# Fitting a nanobody to a Bacteroidota cupin

The surface this nanobody covers on its target, a cupin from Bacteroidota, spans strands, loops and short helical stretches, and mixes hydrophobic side chains with polar and charged ones. All structures here are modeled, so every effect on binding is a prediction, not a measurement.

Target sequence: MESYELNEPGFFPFLIRDGWQVAKLNYIAEQHINNIQKIEVHQQTDEVFVLLKGSAVLIIADLQNEKPLFKIKSMQPLSVYNIPKGTWHNIAMEEGSEVLIVEKSNTHLHDVDYFELAPKDITNLKGEFFKS

Starting nanobody: QVQLQESGGGLVQAGGSLRLSCAASGYTVSKYLNGWYRQAPGKEREFVAAIGPRGITYYADSVKGRFTISRDNAKNTVYLQMNSLKPEDTAVYYCAALSGGYNRIAYWGQGTQVTVSS

Structure prediction before any mutation:
């Protein structure tokens, strides 16, 4: 039996096996809503998110002709969220938040594309994020 | 600009030891998660070991008790001490720096070959 206490900030894929991996994402300033500058997509894996501690918001984008349209989902404790392959996304986190991530192994090597957000896109994302 | 340069690979007989070094420039190793990954011919790249900013270390099951990751902050260098080497450890070993953001290994070294003969 193995146990892990993963307290380092940022993303750590700590368990990599044939066909699957588990990572811990602990708050890092780059994931604060005020610092999000890009979205990403995986074409060959779904990505499962579970909020373990604190507060986080999943960001979904429909990217058409280099124009992203955002939807956001505030994560709830005890809920499991799956981001299907081919879906543009990111996660906005508050300080102290911790998230568990499950997906296919080694996606970070071969199965990621990025889209850099223009200033107008960032304004629109923050508009969606701060809507009540 | 971040650069990572591995050294210390080579040919060694089973049961032997090697120490790999990863000299980093363009960032401070003590502020990030740094790790070693390896790739054997025809296989996916796999995790070997990592060391975080607080000095906490992590190991793949296949290397626990045989390999030790460490760093020298004054030299901005990460090490992998590999003891009791087996033919199954034969691979190209890559140094990696995780510079933030999820789902990302931000920077990779060029790799160094380790070959363990029986």
């Amino acid at each position: 039996m193995e146990s892990y206490e993963l307290n380092e900030p940022g993303f750590f894929p700590f368990l990599i096996r044939d066909g699957w991996q588990v990572a811990k994402l602990n708050y890092i300033a780059e994931q604060h809503i005020n610092n999000i500058q890009k979205i990403e997509v995986h074409q060959q894996t779904d990505e499962v998110f579970v909020l373990l501690k604190g507060s986080a918001v999943l960001i979904i984008a429909d990217l058409q002709n280099e124009k992203p349209l955002f939807k956001i989902k505030s994560m709830q404790p005890l809920s499991v969220y799956n981001i299907p392959k081919g879906t543009w996304h990111n996660i906005a986190m508050e300080e102290g938040s911790e998230v568990l991530i499950v997906e296919k192994s080694n996606t970070h090597l071969h199965d990621v594309d990025y889209f850099e957000l223009a200033p107008k896109d960032i304004t629109n994302l923050k508009g969606e994020f701060f809507k009540s | 600009q971040v650069q990572l340069q591995e050294s210390g690979g080579g040919l060694v007989q089973a049961g032997g030891s090697l120490r790999l070094s990863c000299a980093a420039s363009g960032y401070t190793v003590s502020k990030y998660l740094n790790g070693w990954y390896r790739q054997a011919p025809g296989k996916e790249r796999e995790f070997v070991a990592a060391i975080g900013p607080r000095g906490i270390t992590y190991y793949a099951d296949s290397v626990k008790g045989r390999f030790t990751i460490s760093r020298d902050n004054a030299k901005n260098t990460v090490y992998l001490q590999m003891n009791s080497l087996k033919p199954e450890d034969t691979a190209v070993y890559y140094c990696a720096a995780l510079s933030g953001g999820y789902n990302r290994i931000a920077y990779w070294g060029q790799g160094t070959q380790v070959t363990v003969s029986s």

Each mutant is compared with the parent sequence, meaning the best design up to that point.

## 1. G101R

Problem: What does G101R, in the binder's CDR3 loop, do to binding?

Solution: Predicted binding is weaker, so the starting sequence stays. Neither version is placed reliably on the target, leaving no contacts to explain the difference.

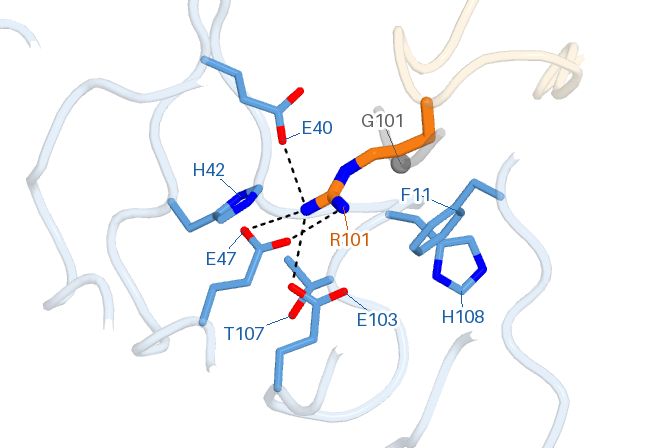
G101R, with the old residue gray, the new one orange and target residues, including F11, E40 and H108, blue. In every panel, a dashed line is a polar contact in that particular model; the discussion ignores those that don't recur across predictions.

## 2. S99F/I105L

Problem: How does the CDR3 pair S99F/I105L fare?

Solution: Predicted affinity rises, and this mutant becomes the parent sequence. The binder now has a defined placement, yet its F99 makes no consistent contact and its L105 only grazes target Y114. These contacts do not explain the gain, and neither change can be credited alone.

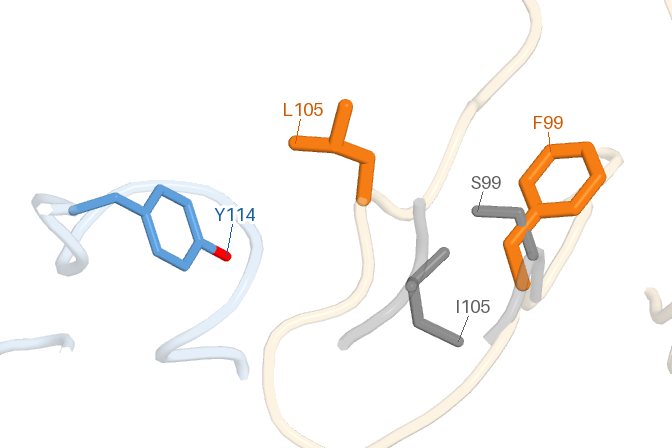
S99F/I105L with target Y114.

## 3. G100S

Problem: What follows when G100S adds a small polar side chain to CDR3?

Solution: The change is expected to reduce affinity and is dropped. Binder G100 brushes target G10, F11, I28 and E30, whereas the mutant has no dependable placement. Serine may disfavor the shape this loop adopts.

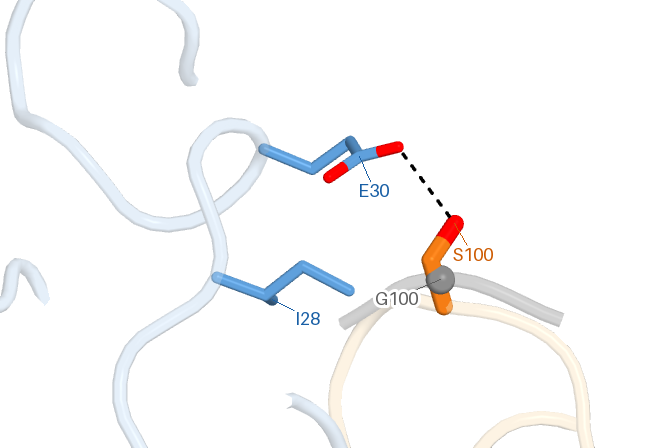
G100S with target I28 and E30.

## 4. G100S/G101P

Problem: What if serine comes with a neighboring proline, as G100S/G101P?

Solution: Predicted binding is stronger, and both changes are kept. The glycines only skim the target. Now binder S100 rests against and hydrogen-bonds to target Q31, while binder P101 sits against target F11 and H108, its backbone bonding to target Y114. Since serine alone is unfavorable, proline makes the difference, perhaps by restricting the loop to a shape that suits both residues.

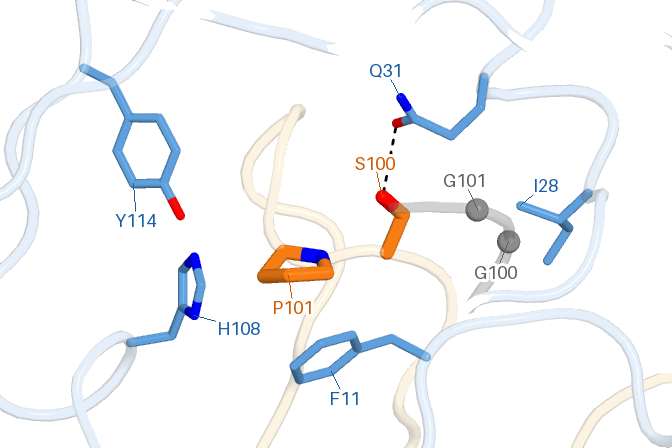
G100S/G101P with target F11, Q31, H108 and Y114.

## 5. R104G

Problem: What is the effect of removing a charged CDR3 side chain with R104G?

Solution: Predicted affinity rises sharply, and R104G joins the parent sequence. The arginine lies against target K38 and Y114, which glycine hardly reaches. Removing a positive charge beside a lysine plausibly relieves repulsion, and glycine may also let the loop turn more easily.

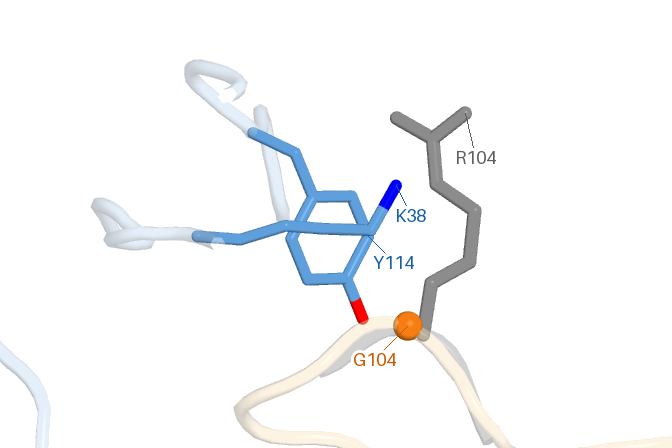
R104G with target K38 and Y114.

## 6. Y59I/L105P

Problem: How does Y59I/L105P, spanning CDR2 and CDR3, compare?

Solution: Predicted binding is much weaker, so neither change is kept. Binder position 59 gives up a faint contact with target Y4, and position 105 moves from target E30 to Y114. Binder Y58 also loses its hydrogen bond to target E8. Proline may distort CDR3 here, though the two effects cannot be separated.

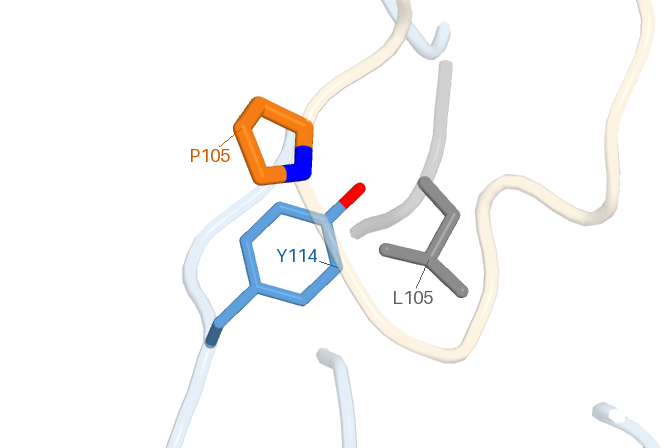
L105P with target Y114.

## 7. L33D/P101G

Problem: What does L33D/P101G, in CDR1 and CDR3, do?

Solution: It is predicted to diminish binding greatly and is discarded. In the parent sequence, binder L33 meets target E8 and F12, and binder P101 meets target F11 and H108. The mutant cannot be placed with confidence, possibly because both nonpolar side chains are gone.

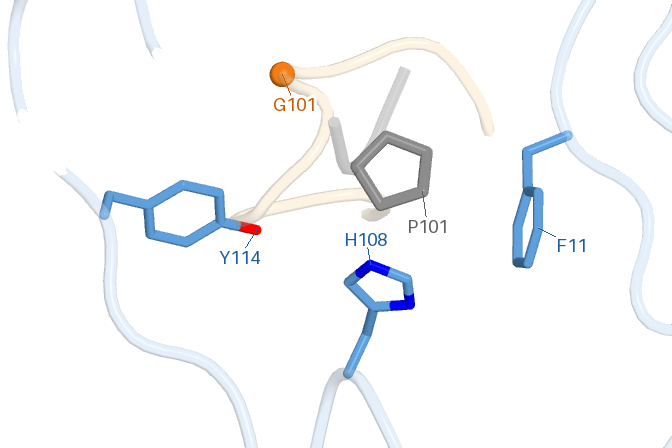
P101G, overlaid on the parent pose, with target F11, H108 and Y114.

## 8. P101F

Problem: How does an aromatic ring perform in P101F?

Solution: Predicted affinity falls steeply, and proline stays. Phenylalanine keeps the contacts with target F11, H108 and Y114, but binder F99 and N103 lose hydrogen bonds to the backbones of target F11 and K38, respectively. This suggests that proline also positions its neighbors.

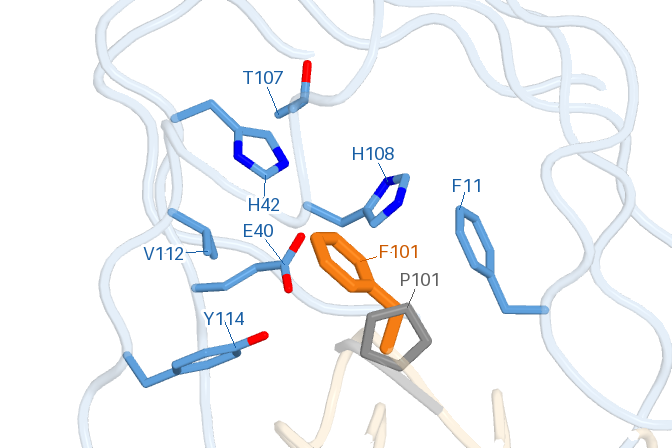
P101F with target F11, H108 and Y114.

## 9. L98N/Y102W

Problem: What comes of L98N/Y102W in CDR3?

Solution: Predicted binding is reduced, so the parent sequence stands. Binder Y102 fills a target pocket lined by F11, L25, E40, E47, F49, I101 and H108. Tryptophan occupies it too and adds a hydrogen bond to target E40, but loses target H108 and a backbone bond to target N90. Binder N98 lacks leucine's contact with target P13. Either change could be responsible.

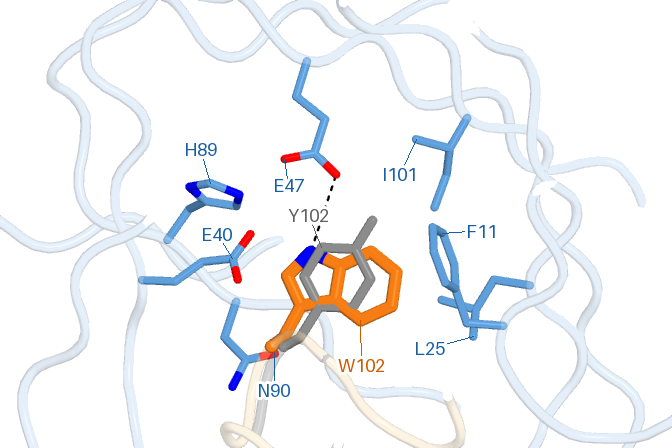
Y102W with target F11, L25, E40, E47 and I101.

## 10. L33I/P101G

Problem: What happens with L33I/P101G, which keeps binder position 33 hydrophobic?

Solution: Predicted binding is far weaker, and the pair is set aside. Again no reliable placement emerges. The glycine shared with mutant 7 is a reasonable suspect, although isoleucine may also fit poorly against target E8 and F12.

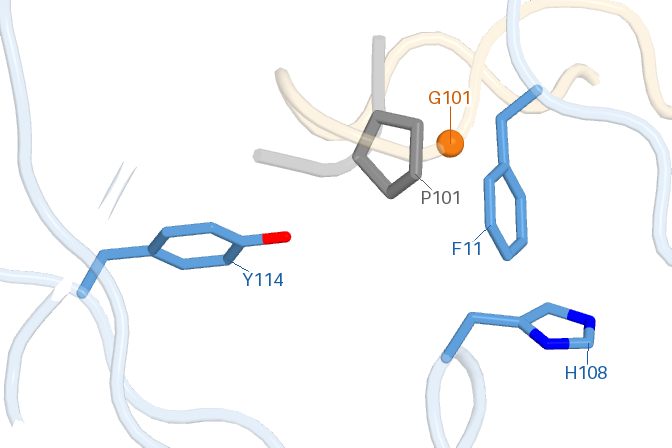
P101G with target F11, H108 and Y114.

## 11. N103Q

Problem: What does lengthening a CDR3 amide with N103Q do?

Solution: Predicted binding is essentially unchanged, and asparagine remains. Both amides hydrogen-bond to the target backbone at E30, N35, Q37 and K38. Glutamine adds contacts with target I36 and N90, but binder Y102 and Y37 each lose a hydrogen bond, so gains and losses may cancel.

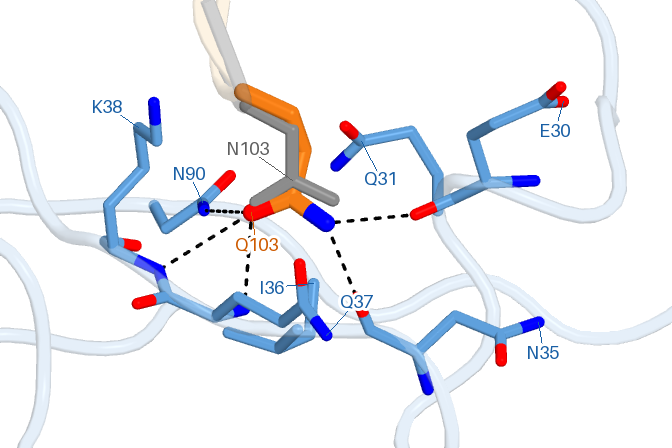
N103Q with target E30, N35, Q37, K38 and N90.

## 12. F99S

Problem: How does restoring the original serine with F99S affect binding?

Solution: It is expected to reduce affinity substantially, so phenylalanine stays. Either residue bonds backbone to backbone with target F11, so direct contacts do not explain the drop. Binder Y102 loses contact with target F11, hinting that the ring at position 99 supports the loop indirectly.

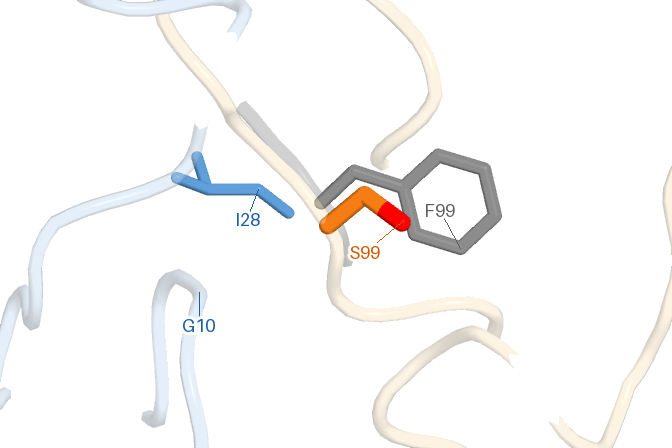
F99S with target G10 and I28.

## 13. A50L/R54S

Problem: How does the CDR2 pair A50L/R54S fare?

Solution: Predicted affinity falls markedly, and neither change is adopted. Leucine reaches target P13 as well as F12, while serine replaces arginine's salt bridge to target E8 with hydrogen bonds. Binder framework residue Y37 loses its hold on target P13. Crowding, the lost charge pair or both may be the cause.

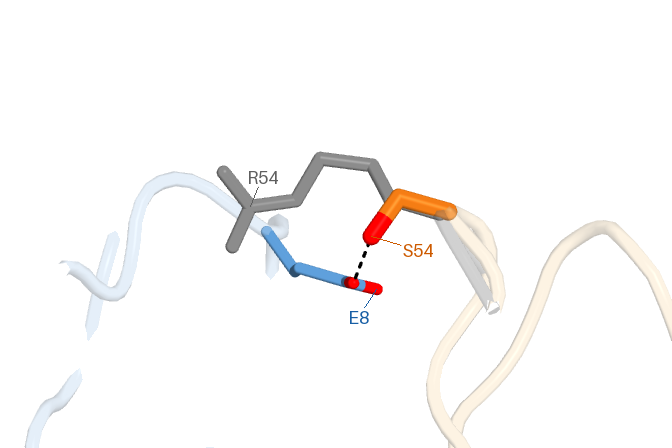
R54S with target E8.

## 14. P101G

Problem: What does P101G do by itself?

Solution: Predicted binding is greatly reduced, and proline is retained. Glycine only brushes target F11, I28, E30 and Q31, and the contacts with target H108 and Y114 disappear. This supports a loop-shaping role for proline and could account for much of the loss in mutants 7 and 10.

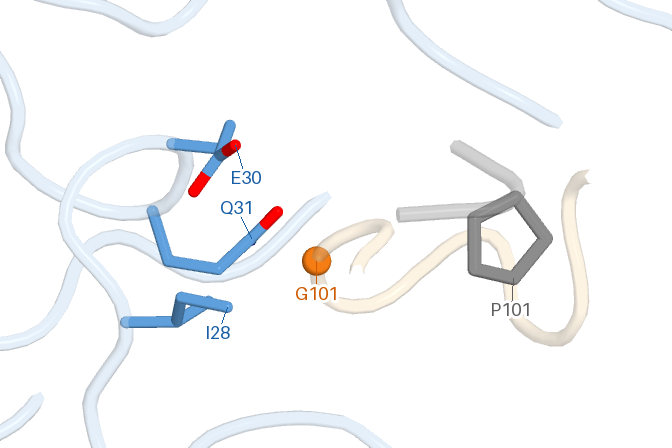
P101G with target I28, E30 and Q31.

## 15. Y58T/Y102K

Problem: What results from replacing CDR2 and CDR3 tyrosines with Y58T/Y102K?

Solution: The pair is predicted to diminish binding severely, so both tyrosines stay. Threonine loses target L6 and E8 while gaining F14. Lysine forms salt bridges with target E40 and E47 but no longer reaches L25 or H108, and the binder shifts. The new charge pairs apparently cannot offset the combined loss of aromatic packing.

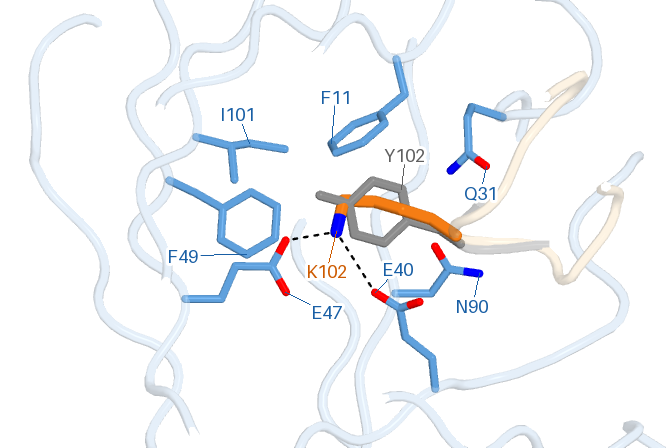
Y102K with target F11, E40, E47, F49 and I101.

## 16. Y58F

Problem: What happens when Y58F removes just a hydroxyl?

Solution: Predicted binding is weaker, and tyrosine is kept. The ring still lies against target L6, E8 and F12, but its hydrogen bond to E8 is gone, as is the salt bridge from binder R54. The hydroxyl probably helps organize these polar contacts.

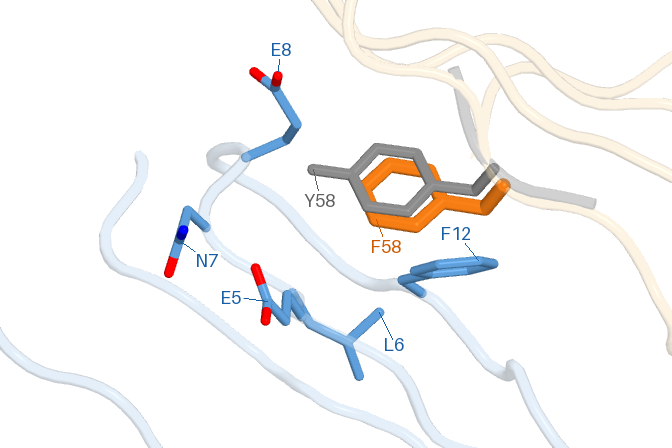
Y58F with target L6, E8 and F12.

## 17. L33F/P101D

Problem: How does L33F/P101D compare with the parent sequence?

Solution: Predicted affinity falls a long way, and the pair is rejected. With no trustworthy placement, new contacts cannot be read. Losing proline beside target F11 and H108 may be enough, though a bulkier residue near target F12 could contribute.

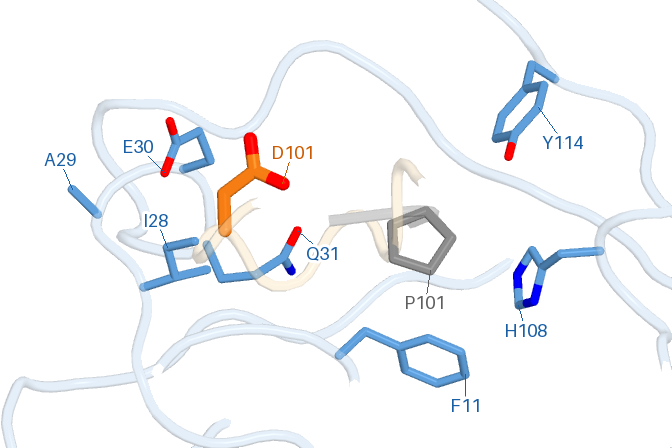
P101D, overlaid on the parent pose, with target F11, E30, H108 and Y114.

## 18. N103D

Problem: What follows when N103D turns the amide into an acid?

Solution: Predicted binding is much weaker, so asparagine stays. Its hydrogen-bond network with target E30, N35, Q37 and K38 gives way to a bond from the binder's backbone to target K38. Aspartate lacks the amide's donor hydrogens and probably cannot satisfy the target's backbone carbonyls as asparagine and glutamine can.

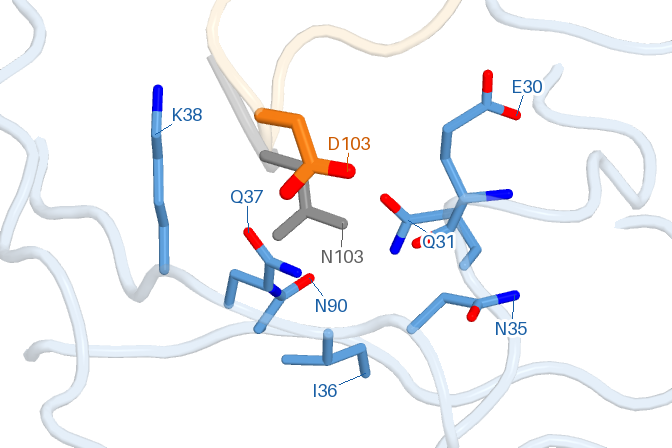
N103D with target E30, N35, Q37 and K38.

## The resulting design

The best design is mutant 5, which carries S99F/G100S/G101P/R104G/I105L and has far stronger predicted binding than the start.

Final sequence: QVQLQESGGGLVQAGGSLRLSCAASGYTVSKYLNGWYRQAPGKEREFVAAIGPRGITYYADSVKGRFTISRDNAKNTVYLQMNSLKPEDTAVYYCAALFSPYNGLAYWGQGTQVTVSS

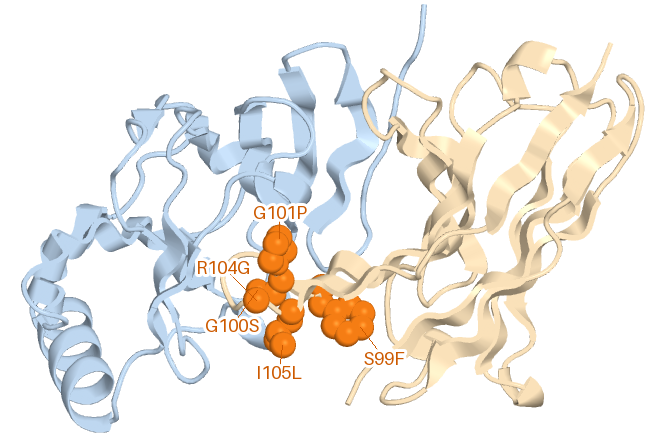
The whole final complex, with the target pale blue, the binder pale orange and side chains that differ from the start as orange spheres.

## What this target wants from a binder

The predictions favor a CDR3 whose backbone pairs with target F11 through binder L98 and F99, followed by S100 against target Q31 and proline at 101 against target F11 and H108. They favor tyrosine at binder position 102, in the partly hydrophobic, partly acidic pocket, although its replacements appear only in paired changes. Binder position 103 suits an amide that can bond to the target backbone, and 104 suits glycine over arginine beside target K38.

Outside CDR3, the modeled interface rests on binder L33, R54 and Y58 around target E8 and F12, with the Y58 hydroxyl worth keeping. Framework residues Y37 and F47 cover the target strand from F12 to I16.

The predictions argue against replacing binder P101, shrinking F99 to serine or putting an acid at 103. They also caution against judging a residue by its own contacts alone, since a change can preserve these while disturbing those of its neighbors.